Client: The target is a bacterial transposase, or possibly one domain of it: MARRKFDKQFKNSAVKLILEEGYSVKEVSQELEVHANSLYRWVQEVEEYGESAFPGNGTALADAQHKIKLLEKENRYLQEELELLKKFRVFLKRSK

The starting binder is: EEEEEEEEEEEEEEEEELYYNMRRIRRLRRIYRLRKKAKKKIKKAAEKYFENGPNPEAGKKTLKEIDEVLEEFAEEVRKVLQ

Folding the sequences together gives this model.
């Protein structure tokens, strides 16, 4: 059976588009002509194989949870900065 | 047999949770980018206000610009959270 073969570098690049660049699975699936189910599996596989310190599915899940916590912290930081900038808005209103 | 069924259920649950977490990561990254964009626009508006010398006309213009940025940011965040 002659299936289209994807090398490791291609798979890692596709996963990077989803995880790091923020493209949707649908966008990547259409652009690269790869089924969405393959992309979901590749995302999981990169979490397992691209990190030699993660020897199983439980480790991939822990890494994902850790990343969520980091992103939540970074978002809180940016929101606090935005709240400070909103005080400038209040200043402008008062100075008419 | 039971052990095999339980292992398959556990694997399915881990895969589902992983996909859920990946979607949540993507959502958080989109919100992060929206916040960063709003911050950049507001800082730029503030810089223009101080460069041109504080005055009532510049203040009104800057206030309107900031209000527009915050409204756009809120709308875009709502779309992401949909």
């Amino acid at each position: 059976m002659a299936r289209r073969k994807f090398d490791k570098q291609f798979k890692n690049s596709a996963v990077k588009l989803i995880l790091e660049e923020g493209y949707s699975v649908k966008e990547v699936s259409q652009e690269l002509e790869v089924h969405a189910n393959s992309l979901y599996r590749w995302v999981q596989e990169v979490e397992e194989y691209g990190e030699s310190a993660f020897p199983g599915n439980g480790t991939a899940l822990a890494d994902a949870q850790h990343k969520i916590k980091l992103l939540e912290k970074e978002n809180r930081y940016l929101q606090e900065e935005l709240e400070l900038l909103k005080k400038f808005r209040v200043f402008l209103k008062r100075s008419k | 047999e039971e052990e095999e069924e339980e292992e398959e259920e556990e694997e399915e649950e881990e895969e589902e949770e992983l996909y859920y977490n990946m979607r949540r990561i993507r959502r958080l990254r989109r919100i992060y980018r929206l916040r960063k964009k709003a911050k950049k626009k507001i800082k730029k508006a503030a810089e223009k206000y101080f460069e041109n010398g504080p005055n009532p006309e510049a203040g009104k213009k800057t206030l309107k610009e900031i209000d527009e940025v915050l409204e756009e940011f809120a709308e875009e965040v709502r779309k992401v959270l949909q």

Consultant: All structures and binding outcomes here are model predictions, not measurements.

Client: The first round changes the binder's M to F at position 22 and I to Q at position 25. What happens?

Consultant: Predicted binding is essentially unchanged, so the starting design remains the template, our running best. In the binder's first helix, Q25 keeps isoleucine's contacts with target K67, I68 and L71 and hydrogen-bonds to the backbone of target A64. Either residue at position 22 only grazes A64.

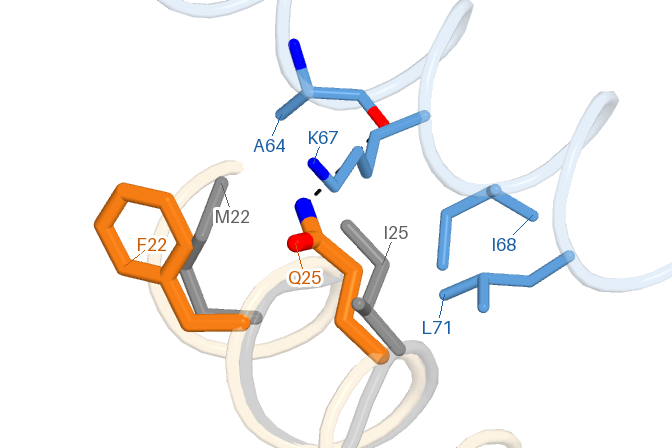
I to Q at position 25 and M to F at position 22, with old side chains gray, new ones orange, and target A64, K67, I68 and L71 blue. Only one of the repeated predictions is pictured each time, with dashes for its possible hydrogen bonds; the discussion ignores those that don't recur across predictions.

Client: What about E to Y at position 14 with K to I at position 39?

Consultant: Predicted binding is greatly improved, and this becomes the template. Binder Y14 meets target G58 and L61 and hydrogen-bonds to the backbone there. Farther along the first helix, I39 gives up lysine's salt bridge to target E81 but reaches L78 and L82 as well as L85. That leucine patch plausibly prefers a hydrophobic partner, though this round cannot separate the substitutions.

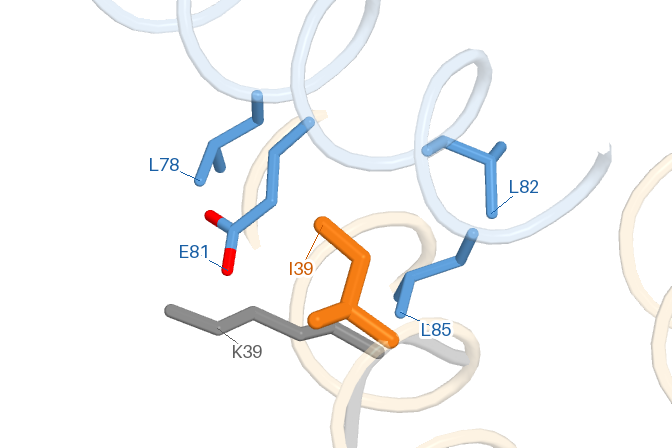
K to I at position 39, beside target L78, E81, L82 and L85.

Client: And E to K at position 5 with E to Q at position 16?

Consultant: The variant ties in silico, so the template stays. Neither position steadily touches the target, before or after.

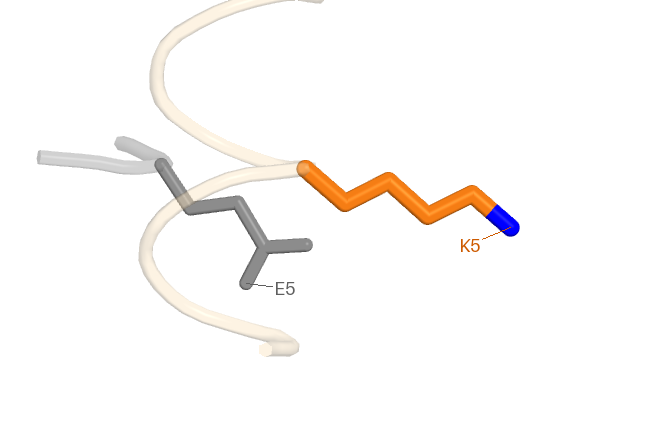
E to K at position 5, with no target residue close enough to draw.

Client: How do L to R at position 28 and F to R at position 73 fare?

Consultant: They underperform in silico and are dropped. Binder R28 adds a salt bridge to target E72, while R73, in the second helix, lies near the positive target K86. Repulsion, or charge placed against hydrophobic surface, may outweigh the new bridge.

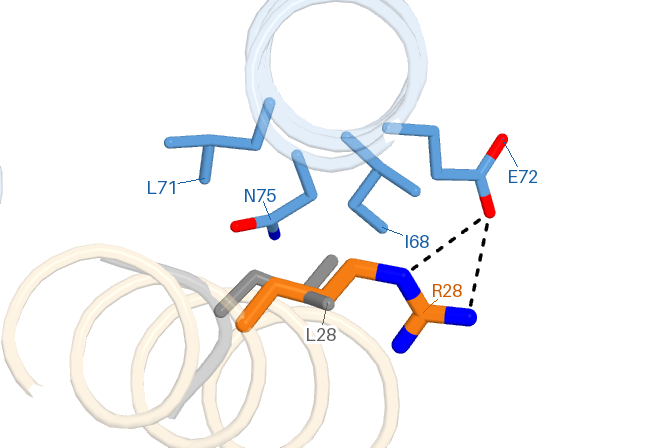
L to R at position 28, with target I68, L71, E72 and N75.

Client: Next is E to D at position 8 with I to A at position 66.

Consultant: Predicted binding is reduced, so the template holds. Both shorter side chains lose a target partner: R3 for position 8, and F88 for position 66 in the second helix. Either loss could matter.

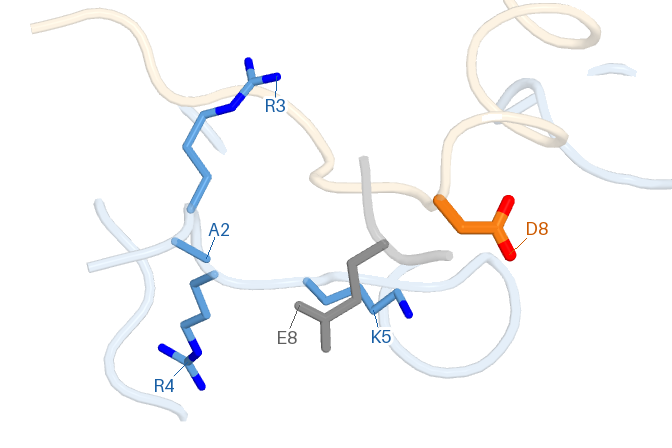
E to D at position 8, near target A2, R3, R4 and K5.

Client: What of E to N at position 17 and I to W at position 39?

Consultant: That pair underperforms badly in silico and is discarded. Binder N17 still touches target L61, and W39 keeps the leucine patch, even hydrogen-bonding to target E81. Elsewhere, however, links to target R3 and R41 disappear, so the bulky ring may shift the helix.

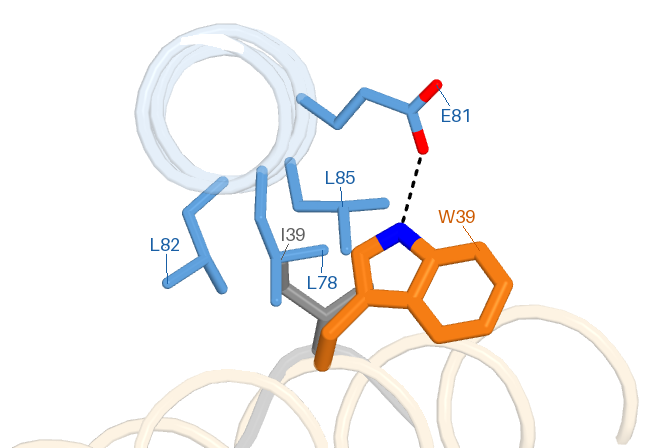
I to W at position 39, among target L78, E81, L82 and L85.

Client: Now Y to F at position 19, R to I at position 35 and Y to N at position 49?

Consultant: Predicted binding is sharply reduced, and none is kept. Binder I35 cannot make arginine's hydrogen bonds to target N75 and Q79, N49 loses the ring that lay against target F88 and L92, and F19 loses a faint contact with target Q44. The damage could be polar, hydrophobic or both.

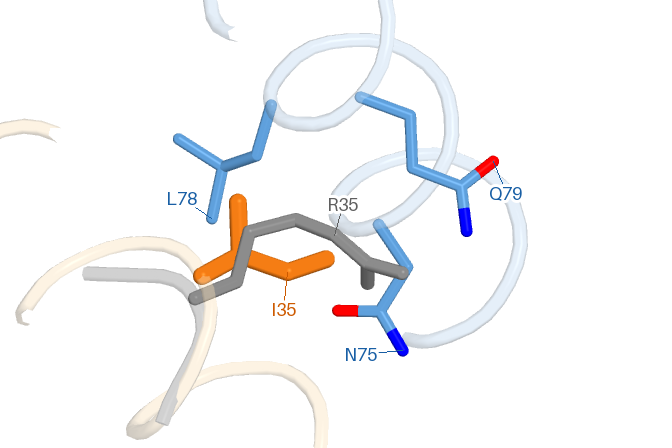
R to I at position 35, with target N75, L78 and Q79.

Client: What follows from L to A at position 28 and F to Q at position 50?

Consultant: The variant underperforms the template by a wide margin in silico. Binder A28 no longer reaches target I68 or E72, and Q50 lets go of target F88. Lost hydrophobic coverage is the likely cost.

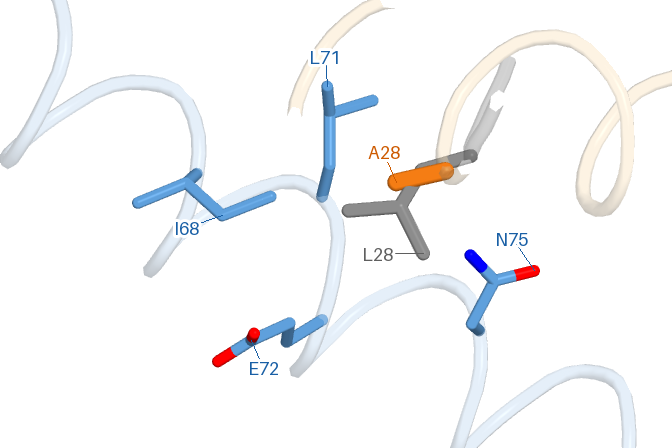
L to A at position 28, with target I68, L71, E72 and N75.

Client: And E to D at position 8, this time with Y to F at position 49?

Consultant: Predicted binding is about the same, leaving the template in place. Binder F49 still covers target F88 and L92, so the hydroxyl looks dispensable. D8 moves from target R3 to H35. Its being tolerated here suggests that losing binder I66 was the earlier problem.

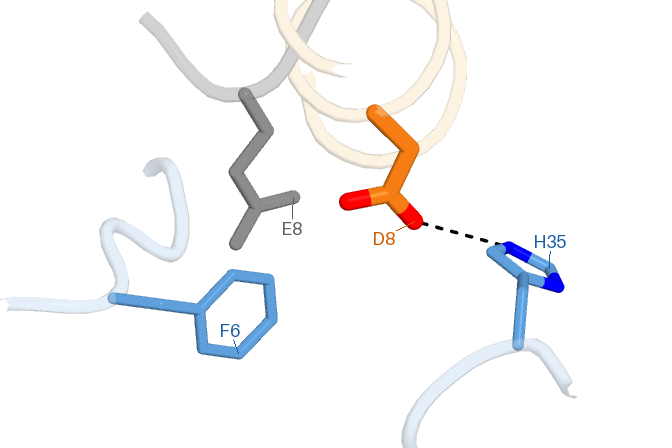
E to D at position 8, near target F6 and H35.

Client: How about E to K at position 9 and K to E at position 60?

Consultant: These charge reversals leave predicted binding unchanged and are not adopted. Binder position 9 loses a marginal contact with target R3, and position 60 draws back from target K96. Both contacts seem peripheral.

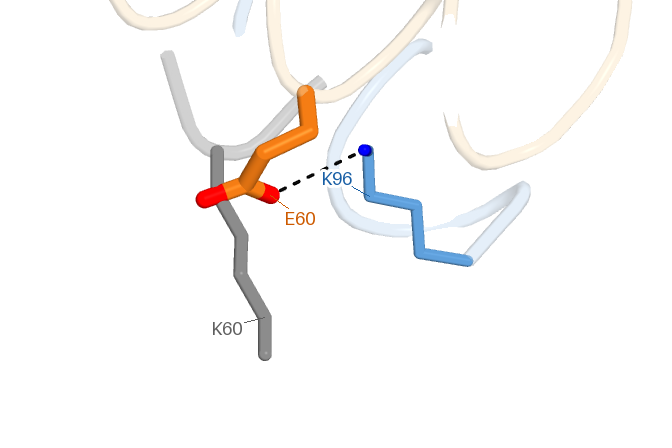
K to E at position 60, beside target K96.

Client: Then I to R at position 39, F to L at position 50 and P to F at position 56?

Consultant: Predicted binding is greatly reduced, so the template stands. Binder R39 forms a salt bridge with target E81 but abandons L82 and L85, and L50 misses target F88. F56 still meets target K96. Salt bridging again seems a poor exchange for hydrophobic contact, though no substitution is isolated.

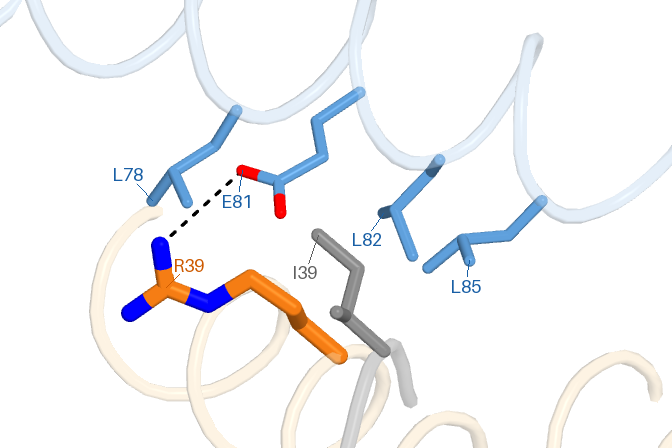
I to R at position 39, with target L78, E81, L82 and L85.

Client: What about E to L at position 8, E to A at position 15 and P to S at position 56?

Consultant: This set underperforms in silico and is left behind. Binder L8 keeps target R3, but A15 forfeits salt bridges to target K11 and R41, and S56 leaves target K96. Binder Y49 also slips off target F88, so several losses could contribute.

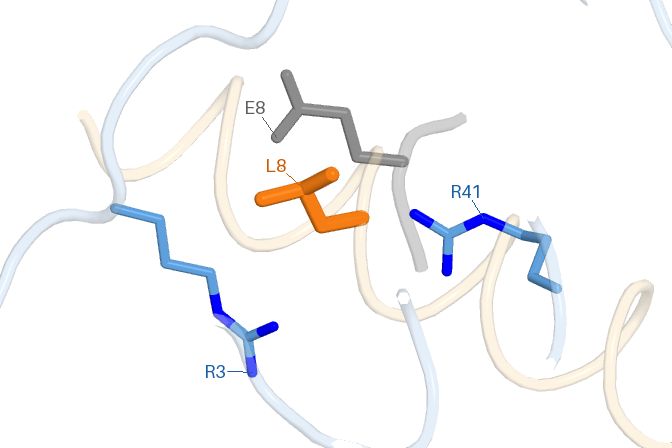
E to L at position 8, with target R3 and R41.

Client: And Y to E at position 14, N to A at position 21 and I to R at position 31?

Consultant: Predicted binding holds level, and the template stays. Binder E14 loses tyrosine's contacts around target L61, A21 loosens from target I68, and position 31 still only brushes target N75. Since reverting position 14 is tolerated, I39 probably drove the second round's gain, unless the other substitutions compensate here.

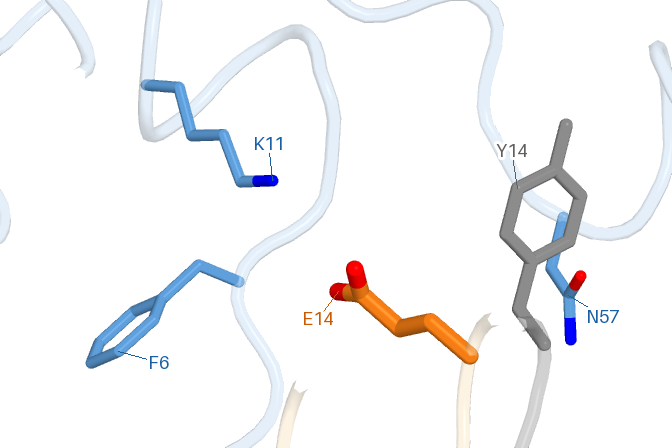
Y to E at position 14, with target F6, K11 and N57.

Client: Next come E to K at position 5, E to L at position 9 and M to L at position 22.

Consultant: They match the template in silico without replacing it. Binder L22 rests against the target's Y49 as methionine does, while K5 and L9 have no steady partner.

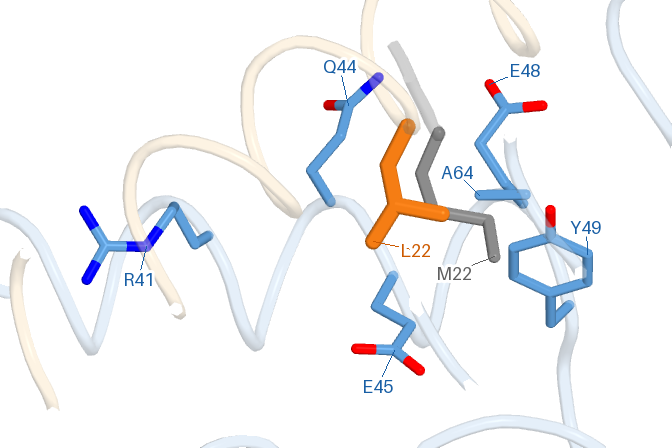
M to L at position 22, with target R41, Q44, E45, E48, Y49 and A64.

Client: What of M to Q at position 22, R to E at position 29 and G to A at position 59?

Consultant: Predicted binding is effectively unchanged, so none carries forward. Binder E29 turns a like-charge encounter with target K67 into a salt bridge, Q22 eases off target Y49, and position 59 still skims target L92. The contacts do not clearly explain why better charge pairing brings no gain.

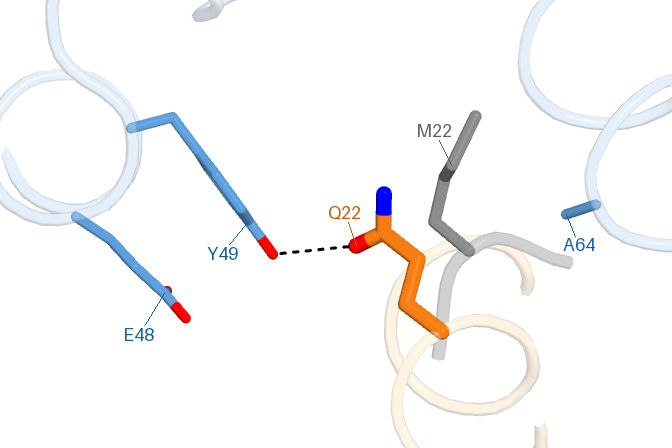
M to Q at position 22, near target E48, Y49 and A64.

Client: How do M to E at position 22, Y to A at position 32 and R to A at position 33 fare?

Consultant: Together they outperform in silico and give a new template. Binder E22 forms a salt bridge with target R41, despite the nearby target E45. A32 sheds tyrosine's contacts with target E74 and L78, perhaps making room for the new bridge between binder K36 and E74. Position 33 has no steady contact either way. The added bridges may explain the gain.

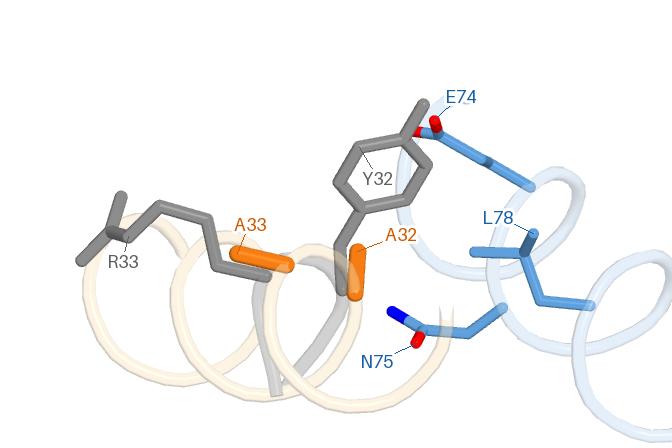
Y to A at position 32 and R to A at position 33, with target E74, N75 and L78.

Client: And N to A at position 21 with R to K at position 35?

Consultant: Predicted binding is improved, and both join the template. Binder K35 keeps the hydrogen bonds to target N75 and Q79, adds one to the N75 backbone and reaches L82. A21 retreats from target I68, while binder Y19 and Y20 engage target Y40 and N37, respectively. The helix may settle better, but neither substitution alone can be credited.

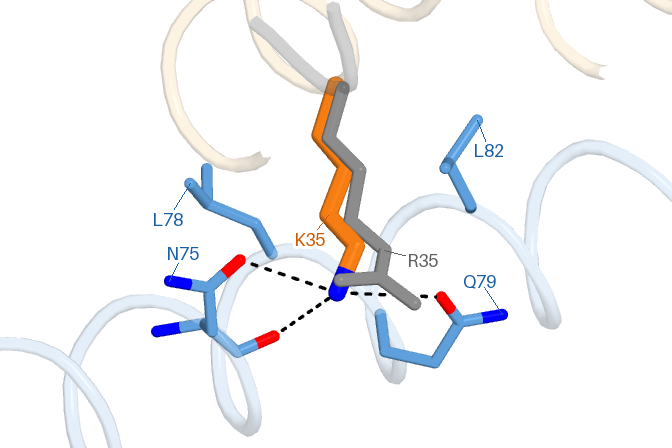
R to K at position 35, with target N75, L78, Q79 and L82.

Client: Which design is best overall?

Consultant: That latest template, which far outperforms the start in silico. It carries Y14, A21, E22, A32, A33, K35 and I39: EEEEEEEEEEEEEYEEELYYAERRIRRLRRIAALKKKAIKKIKKAAEKYFENGPNPEAGKKTLKEIDEVLEEFAEEVRKVLQ

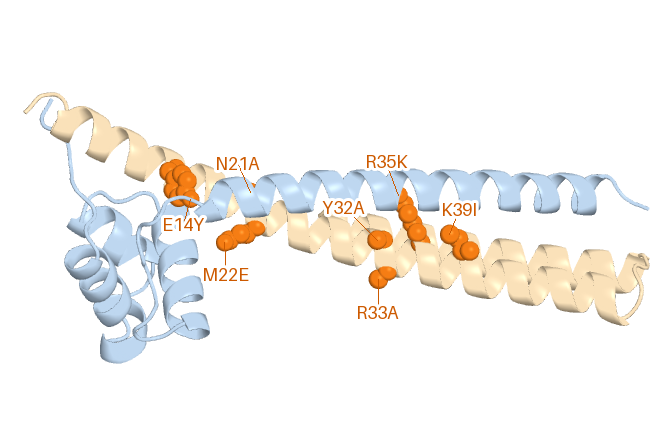
The whole final complex, with the target pale blue, the binder pale orange and side chains that differ from the start as orange spheres.

Client: So what does this target want from a binder?

Consultant: The predictions favor a hydrophobic stripe along the target's long helix: binder L28 against target I68 and L71, a medium aliphatic residue at 39 against target L78, L82 and L85, and aromatics at 49 and 50, with I66, around target F88. They also favor a positive hydrogen-bond donor at binder position 35 for target N75 and Q79, and an acid at 15 for target K11 and R41. Binder positions 5, 9, 16 and 60 look tolerant.

Because substitutions come in groups, these assignments are inferences. Still, the predictions argue against charge or great bulk at 39, a purely hydrophobic residue at 35, and shrinking the side chains at 28, 49, 50 or 66, or giving up hydrophobic contact just to gain a salt bridge.